Nanobody mutations against a Roadblock/LAMTOR2 domain protein

The target is a Roadblock/LAMTOR2 domain-containing protein from Chloroflexota: MSTKNHRTTGSTPSPSLQRILEQARNKGGFQVSVLTSTEGLPIITTPSTYNSDLASAMVALLQKVSNEAQRQLGMSEVDEVTIRGRDHTRLVCRRIIVAEDELILVAIVPPGHAYRRVMNWAVREIRRALS

The starting nanobody binder, numbered sequentially rather than by an antibody scheme, is: EVQLVESGGGLVQPGGSLRLSCAASGVDPSYSRMGWFRQAPGKGREFVATHLLLPGYVRTNYADSVKGRFTISRDNAGNSVYLQMNSLRAEDTAVYYCLFEDLFNTETGFIIDYWGQGTQVTVSS

Modelled complex:
């Protein structure tokens, strides 16, 4: 026999990972949000119908850019890469450090939408859910 | 309906070992945290260890008081969690409760915790 409770932070129920990604999409107007492993394996894809092969490719690019920026330019650990197309669509990859592991949040941001506040909010919520 | 069944508790001398098991049924383990909390008489429930499972991602976490002595693991299917408790001390005496935490839950949109009924661990000479 088991008992059931919502997990809370203080008195507020904690949103699920799915809800966090959907809320990020709604708040930021993102076309896609994907939470992935550092190897590019999708954990959650929103909308669920999106083919996450592109997200996997973007994670690979993040890792390559991060490595070269650190090695060649002496940058500290890279936590965000943004690629802006000529149509002003942005592909945004953001590292999330959870304990001593990391995950990657990928967003496709259409022209005219700011993304930084929403991404910061989503990162914080994901860290909280997974801590 | 989610059911958690703990087993493996008992009486053991200081320095001894026990292995706790928790089997979860009625769950999809793909986006879940399973683990152990304990409650000694007259005290609150305290964190012991967790095993987080996501697609392609696994993380374990331990309370400082048990690091190096306890090891949490999960079976290949993800429905059962184990706690190997070595070098047991009197202060490890408690009822150990299994946790299953559903991190994906699309029905409510909130993280749901399920708790077992507990298994007694007694470390005494």
């Amino acid at each position: 026999m088991s008992t059931k409770n919502h997990r809370t932070t203080g008195s507020t129920p904690s949103p699920s990972l799915q809800r966090i990604l959907e809320q990020a999409r709604n708040k930021g107007g993102f076309q896609v949000s994907v939470l992935t492993s550092t190897e590019g394996l999708p954990i959650i894809t929103t909308p669920s119908t999106y083919n996450s092969d592109l997200a996997s490719a973007m994670v690979a690019l993040l890792q390559k850019v991060s490595n070269e920026a650190q090695r060649q330019l002496g940058m500290s650990e890279v936590d965000e890469v943004t690629i802006r197309g000529r149509d002003h669509t942005r592909l945004v990859c953001r590292r999330i450090i959870v304990a001593e592991d990391e995950l990657i949040l990928v967003a496709i941001v259409p022209p005219g939408h700011a993304y930084r506040r929403v991404m910061n909010w989503a990162v914080r919520e994901i860290r909280r859910a997974l801590s | 309906e989610v059911q958690l069944v703990e087993s493996g508790g008992g009486l053991v001398q200081p320095g001894g070992s026990l292995r706790l098991s928790c089997a979860a049924s009625g769950v999809d383990p793909s986006y879940s945290r399973m683990g152990w909390f304990r409650q000694a008489p007259g005290k609150g429930r305290e964190f012991v260890a967790t095993h987080l499972l996501l697609p392609g991602y696994v993380r374990t976490n331990y309370a400082d008081s048990v690091k190096g002595r306890f090891t949490i693991s999960r079976d290949n299917a993800g429905n059962s969690v184990y706690l190997q408790m070595n070098s047991l001390r009197a202060e490890d005496t408690a009822v150990y409760y299994c946790l299953f935490e559903d991190l994906f839950n699309t029905e409510t949109g909130f993280i749901i915790d399920y708790w077992g009924q507990g298994t007694q661990v007694t470390v005494s000479s």

All structures and binding outcomes here are computed predictions, not measurements.

Round 1. The binder's I111, in CDR3, makes backbone hydrogen bonds with target R7 and S14 and packs against both, plus P15 and A129. Is binding better or worse with I111T?

Result: Much worse, most likely. The variant has no reliable predicted pose. Smaller, polar threonine probably cannot replace isoleucine's hydrophobic packing. The starting design remains the parent.

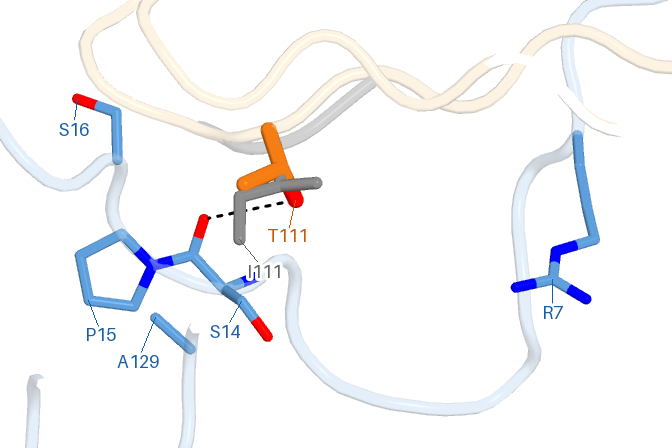
I111T near target R7, S14, P15 and A129, with the old side chain gray, the new one orange and target residues blue. Each close-up shows one of several predicted models, with close polar atoms joined by dashes; the description keeps to bonds found in a majority of the models.

Round 2. In CDR1, R33 lies near the like-charged target R7, hydrogen-bonds to the backbone of A129, L130 and S131, and packs on L130. Would the binder bind better or worse after R33Y?

Result: Worse, the prediction suggests. Y33 finds no consistent contact, and binder L52, L54 and E101 lose some packing. Tyrosine presumably cannot reproduce arginine's multiple hydrogen bonds to the target's tail.

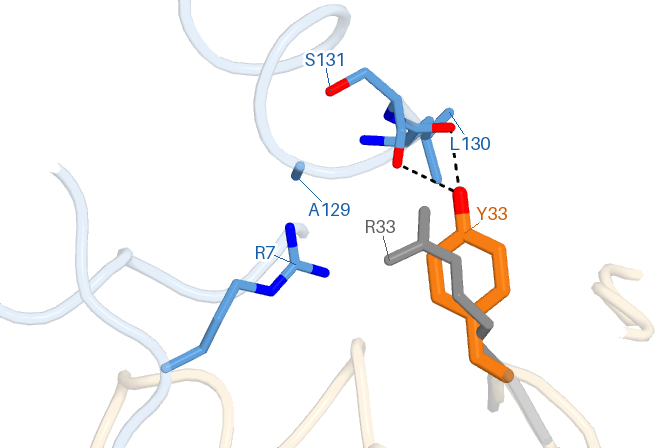
R33Y beside target R7, A129, L130 and S131.

Round 3. CDR3's F104 hydrogen-bonds through its backbone to target S16 and packs against Q18 and I44. Would you expect F104Q to destabilise the complex?

Result: No, the complex is likely stabilised. Q104 still packs on I44 and hydrogen-bonds to Q18 instead of S16. This partly polar spot may be poorly suited to a bulky aromatic ring. The variant becomes the parent.

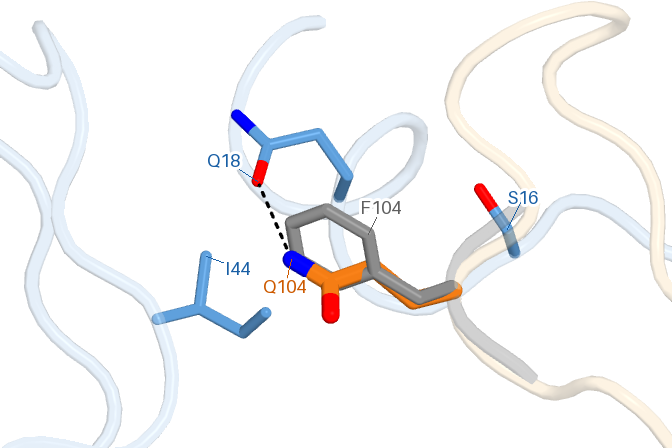
F104Q with target S16, Q18 and I44.

Round 4. Binder Q104 contacts target Q18 and I44, while I111 sits among R7, S14, P15 and A129. Is binding lower or higher after Q104G with I111T?

Result: Predicted to be lower. G104 only grazes S16 and Q18, and T111 holds only S14. Binder T106 gains packing on Q18, but T108 and F110 lose contacts with R19 and H6. Round 1 makes threonine the suspect, though the pair does not separate the effects.

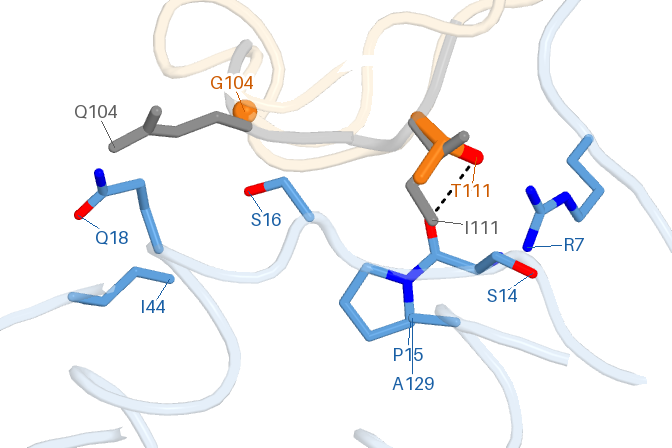
Q104G and I111T with target R7, S14, P15, Q18, I44 and A129.

Round 5. In the F104Q parent, I111 has the same target partners as at the start. Does binding get worse or better with I111T alone?

Result: Much worse, most likely. Again no dependable pose emerges, so glutamine at 104 apparently cannot make up for losing isoleucine.

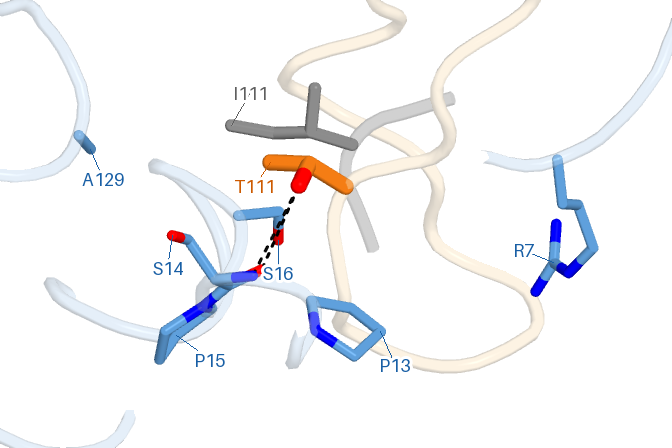
I111T amid target R7, S14, P15 and A129.

Round 6. The binder's L103, in CDR3, shares a backbone hydrogen bond with target L17, and I111 bridges R7, S14, P15 and A129. Would binding be better or worse after L103M with I111T?

Result: Worse, according to the prediction. M103 merely brushes the target, T111 keeps only S14, and binder E101 loses its salt bridge to R7. The contacts do not explain why both double mutants suffer less than I111T alone.

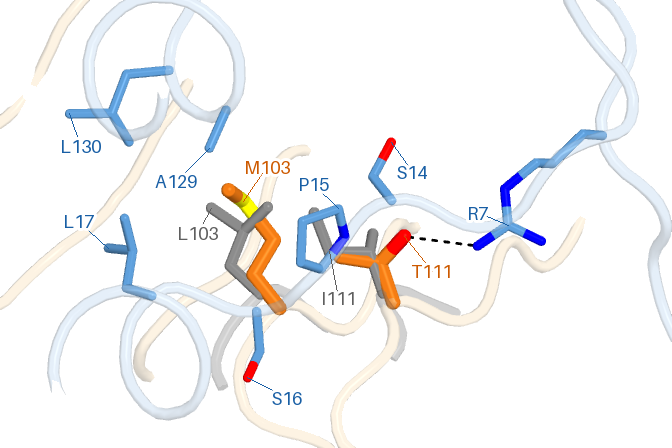
L103M and I111T with target R7, S14, L17, A129 and L130.

Round 7. Binder L103 meets target L17 through its backbone. Would you expect L103M alone to destabilise the complex?

Result: No, stability likely stays about the same. M103 trades the L17 bond for packing on A129, while binder Q104 and D113 gain packing on Q18 and R7. These changes may cancel, which points to threonine as the liability in round 6. The parent keeps leucine.

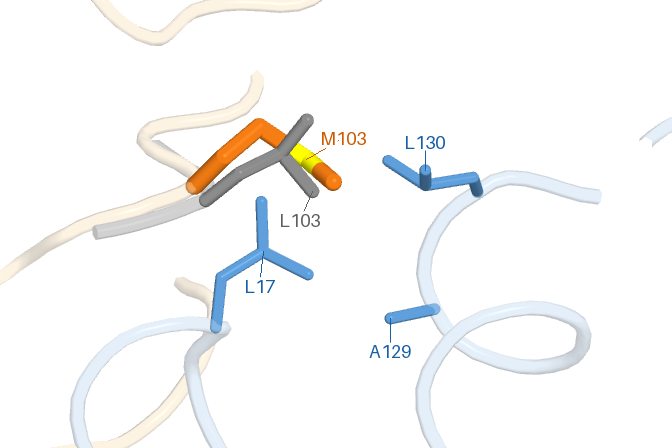
L103M near target L17, A129 and L130.

Round 8. Binder R33 bonds to the target's last three residues, with the positive R7 close by. Is binding lower or higher after R33E?

Result: Predicted to be far lower, with no trustworthy pose. Glutamate could attract R7, but it is shorter and cannot donate hydrogen bonds to backbone carbonyls. As with tyrosine, losing those bonds seems to outweigh any relief from repulsion.

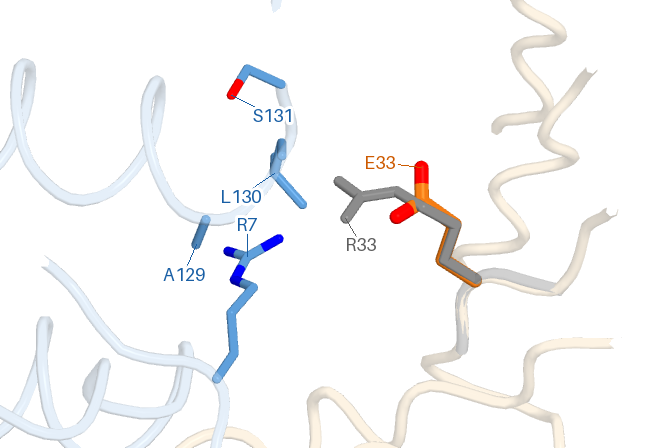
R33E laid onto the parent's pose, with target R7, A129, L130 and S131.

Round 9. Binder I111 packs against target R7, S14, P15 and A129. Does binding get worse or better with I111N?

Result: Much worse, most likely. N111 retains only the backbone bond to S14, and binder E101 and T108 lose contacts with R7 and R19. Although close to isoleucine in size, asparagine is probably too polar here.

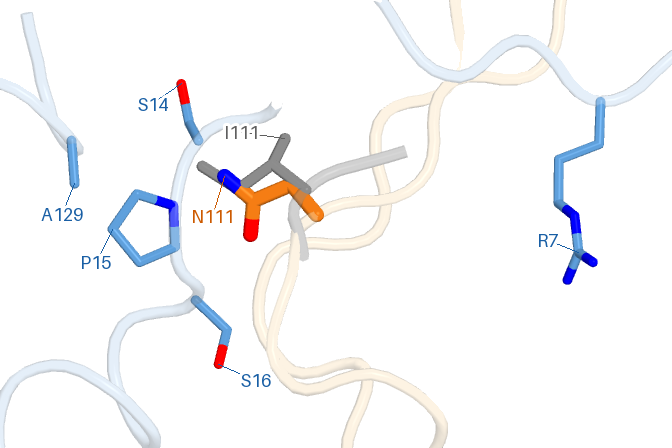
I111N with target R7, S14, P15 and A129.

Round 10. CDR3's F110 rests against target H6, P13, S14 and R19. Would the binder bind better or worse after F110Y?

Result: Neither, it should be similar. Y110 keeps these contacts, adds P15 and hydrogen-bonds to R19. The shared ring probably does the work, and the new bond may only replace one to water. Phenylalanine stays.

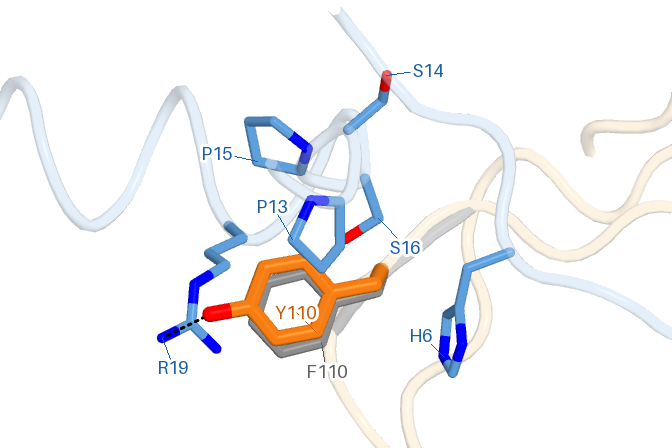
F110Y among target H6, P13, S14, P15 and R19.

Round 11. Binder I111 lies against the target's positively charged R7, as well as S14, P15 and A129. Would you expect I111E to destabilise the complex?

Result: Yes, it is likely to be strongly destabilised. No convincing pose is found. Burying a charge where isoleucine packed presumably costs more than R7 can repay.

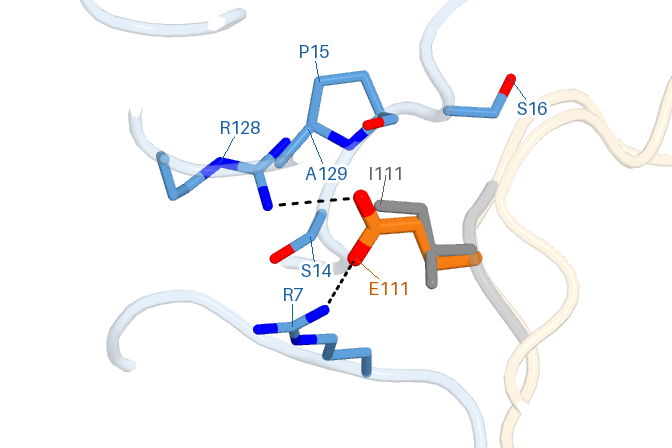
I111E near target R7, S14, P15, R128 and A129.

Round 12. CDR1's Y31 hydrogen-bonds to the backbone of target I43 and packs on I43 and I44, while binder Q104 touches Q18 and I44. Is binding lower or higher after Y31H with Q104G?

Result: Predicted to be higher, and this pair joins the parent. H31 preserves tyrosine's contacts. G104 scarcely reaches S16, but binder N105 gains a hydrogen bond to it and T106 packs on Q18, while I112 loses H6. Glycine may let the loop resettle, though neither mutation can be credited alone.

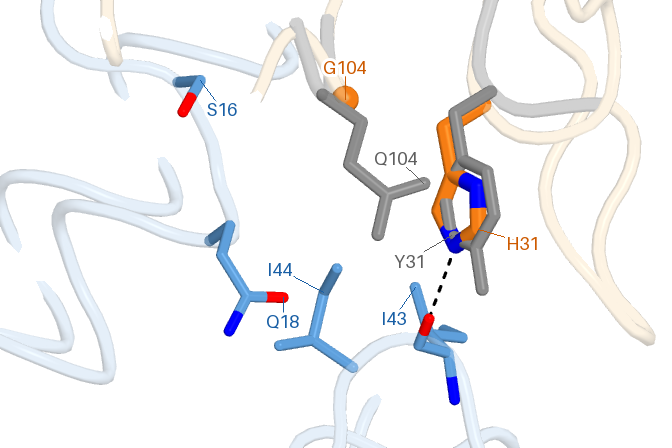
Y31H and Q104G with target S16, Q18, I43 and I44.

Round 13. Binder H31 hydrogen-bonds to the backbone of target I43 and packs on I43 and I44. Does binding get worse or better with H31T?

Result: Worse, most likely. T31 loses both partners and only skims L17. It is probably too short to reach the strand that tyrosine and histidine both contact.

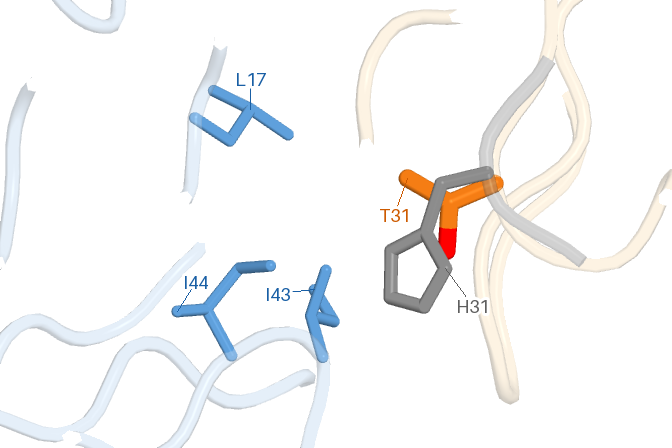
H31T with target L17, I43 and I44.

Round 14. Binder L103 touches target L17 through a backbone hydrogen bond. Would binding be better or worse after L103I?

Result: Better, by prediction, giving a new parent. I103 keeps the bond and packs on L17. Binder G104 now forms backbone bonds with L17 and Q18, and N105 packs on Q18, although the H31–I44, N105–S16 and T106–Q18 contacts disappear. Isoleucine branches nearer the backbone than leucine or methionine, which may steady the loop against this helix.

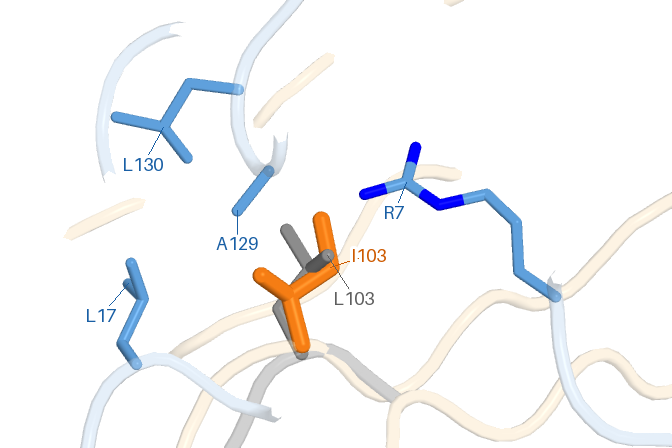
L103I with target R7, L17, A129 and L130.

Round 15. Binder I111 still pairs with the backbone of target R7 and S14 and packs on them, P15 and A129. Would you expect I111W to destabilise the complex?

Result: Yes, likely by a wide margin. W111 keeps every partner except P15. Binder N105 and T106 regain contacts, but V2, R33 and R59 lose theirs with target S2, S131 and A99. The large ring may push the binder out of place, suggesting that shape matters as well as hydrophobicity.

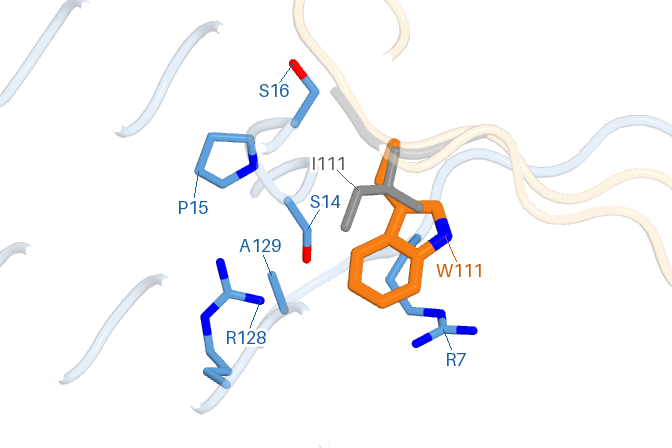
W111 from the I111W mutation with target R7, S14, P15, R128 and A129.

Round 16. In CDR2, P55 packs against target I43. Is binding lower or higher after P55I?

Result: Predicted to be lower. I55 packs on L41 instead, and binder D113 loses its packing on R7. Proline's rigidity may help hold CDR2 against I43, so it stays.

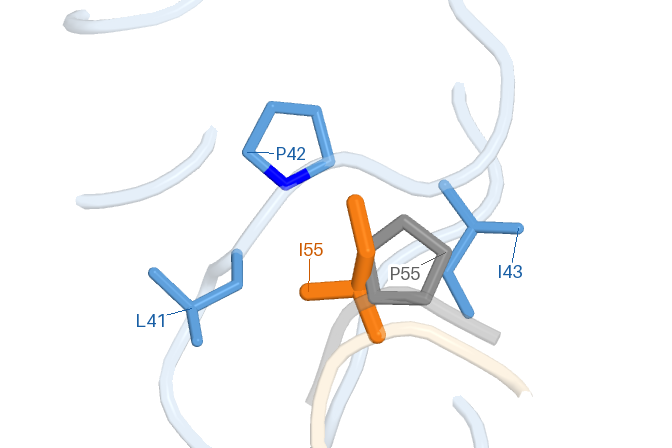
P55I beside target L41, P42 and I43.

The best design comes from round 14, carries Y31H, L103I and F104G, and is predicted to bind far better than the start, with a confidently modelled interface: EVQLVESGGGLVQPGGSLRLSCAASGVDPSHSRMGWFRQAPGKGREFVATHLLLPGYVRTNYADSVKGRFTISRDNAGNSVYLQMNSLRAEDTAVYYCLFEDIGNTETGFIIDYWGQGTQVTVSS

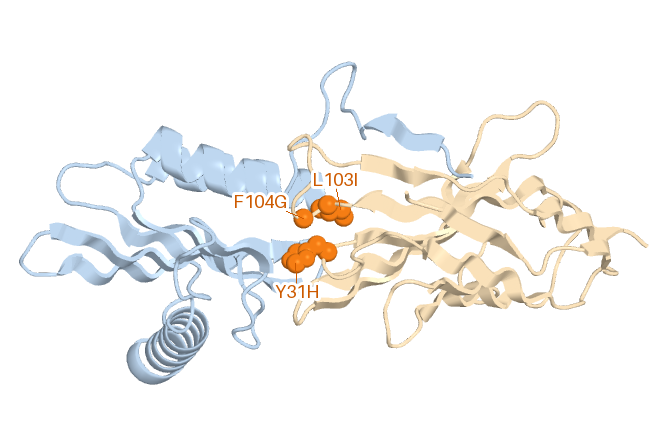
The final complex, with the target pale blue, the binder pale orange and side chains that differ from the start as orange spheres.

The predictions favor a binder whose CDR3 and adjoining framework lie backbone to backbone along the target's N-terminal stretch, from T3 to Q18. Binder I111 appears central and needs a medium-sized hydrophobic side chain; polar, charged and oversized replacements all fare far worse on their own. Next to it, position 110 accepts phenylalanine or tyrosine. Against target L17 and Q18, the favored binder pair is isoleucine at 103 and glycine at 104.

Elsewhere, the predictions favor arginine at binder position 33 to hold the target's C-terminal backbone, despite the nearby R7, which binder E101 meets with a salt bridge. Target I43 suits a hydrogen-bonding ring at binder 31, histidine in the best design, and proline at 55. Avoid shortening 31 to threonine, swapping proline 55 for isoleucine, or placing glutamate at 33 or 111 simply because a target arginine is near.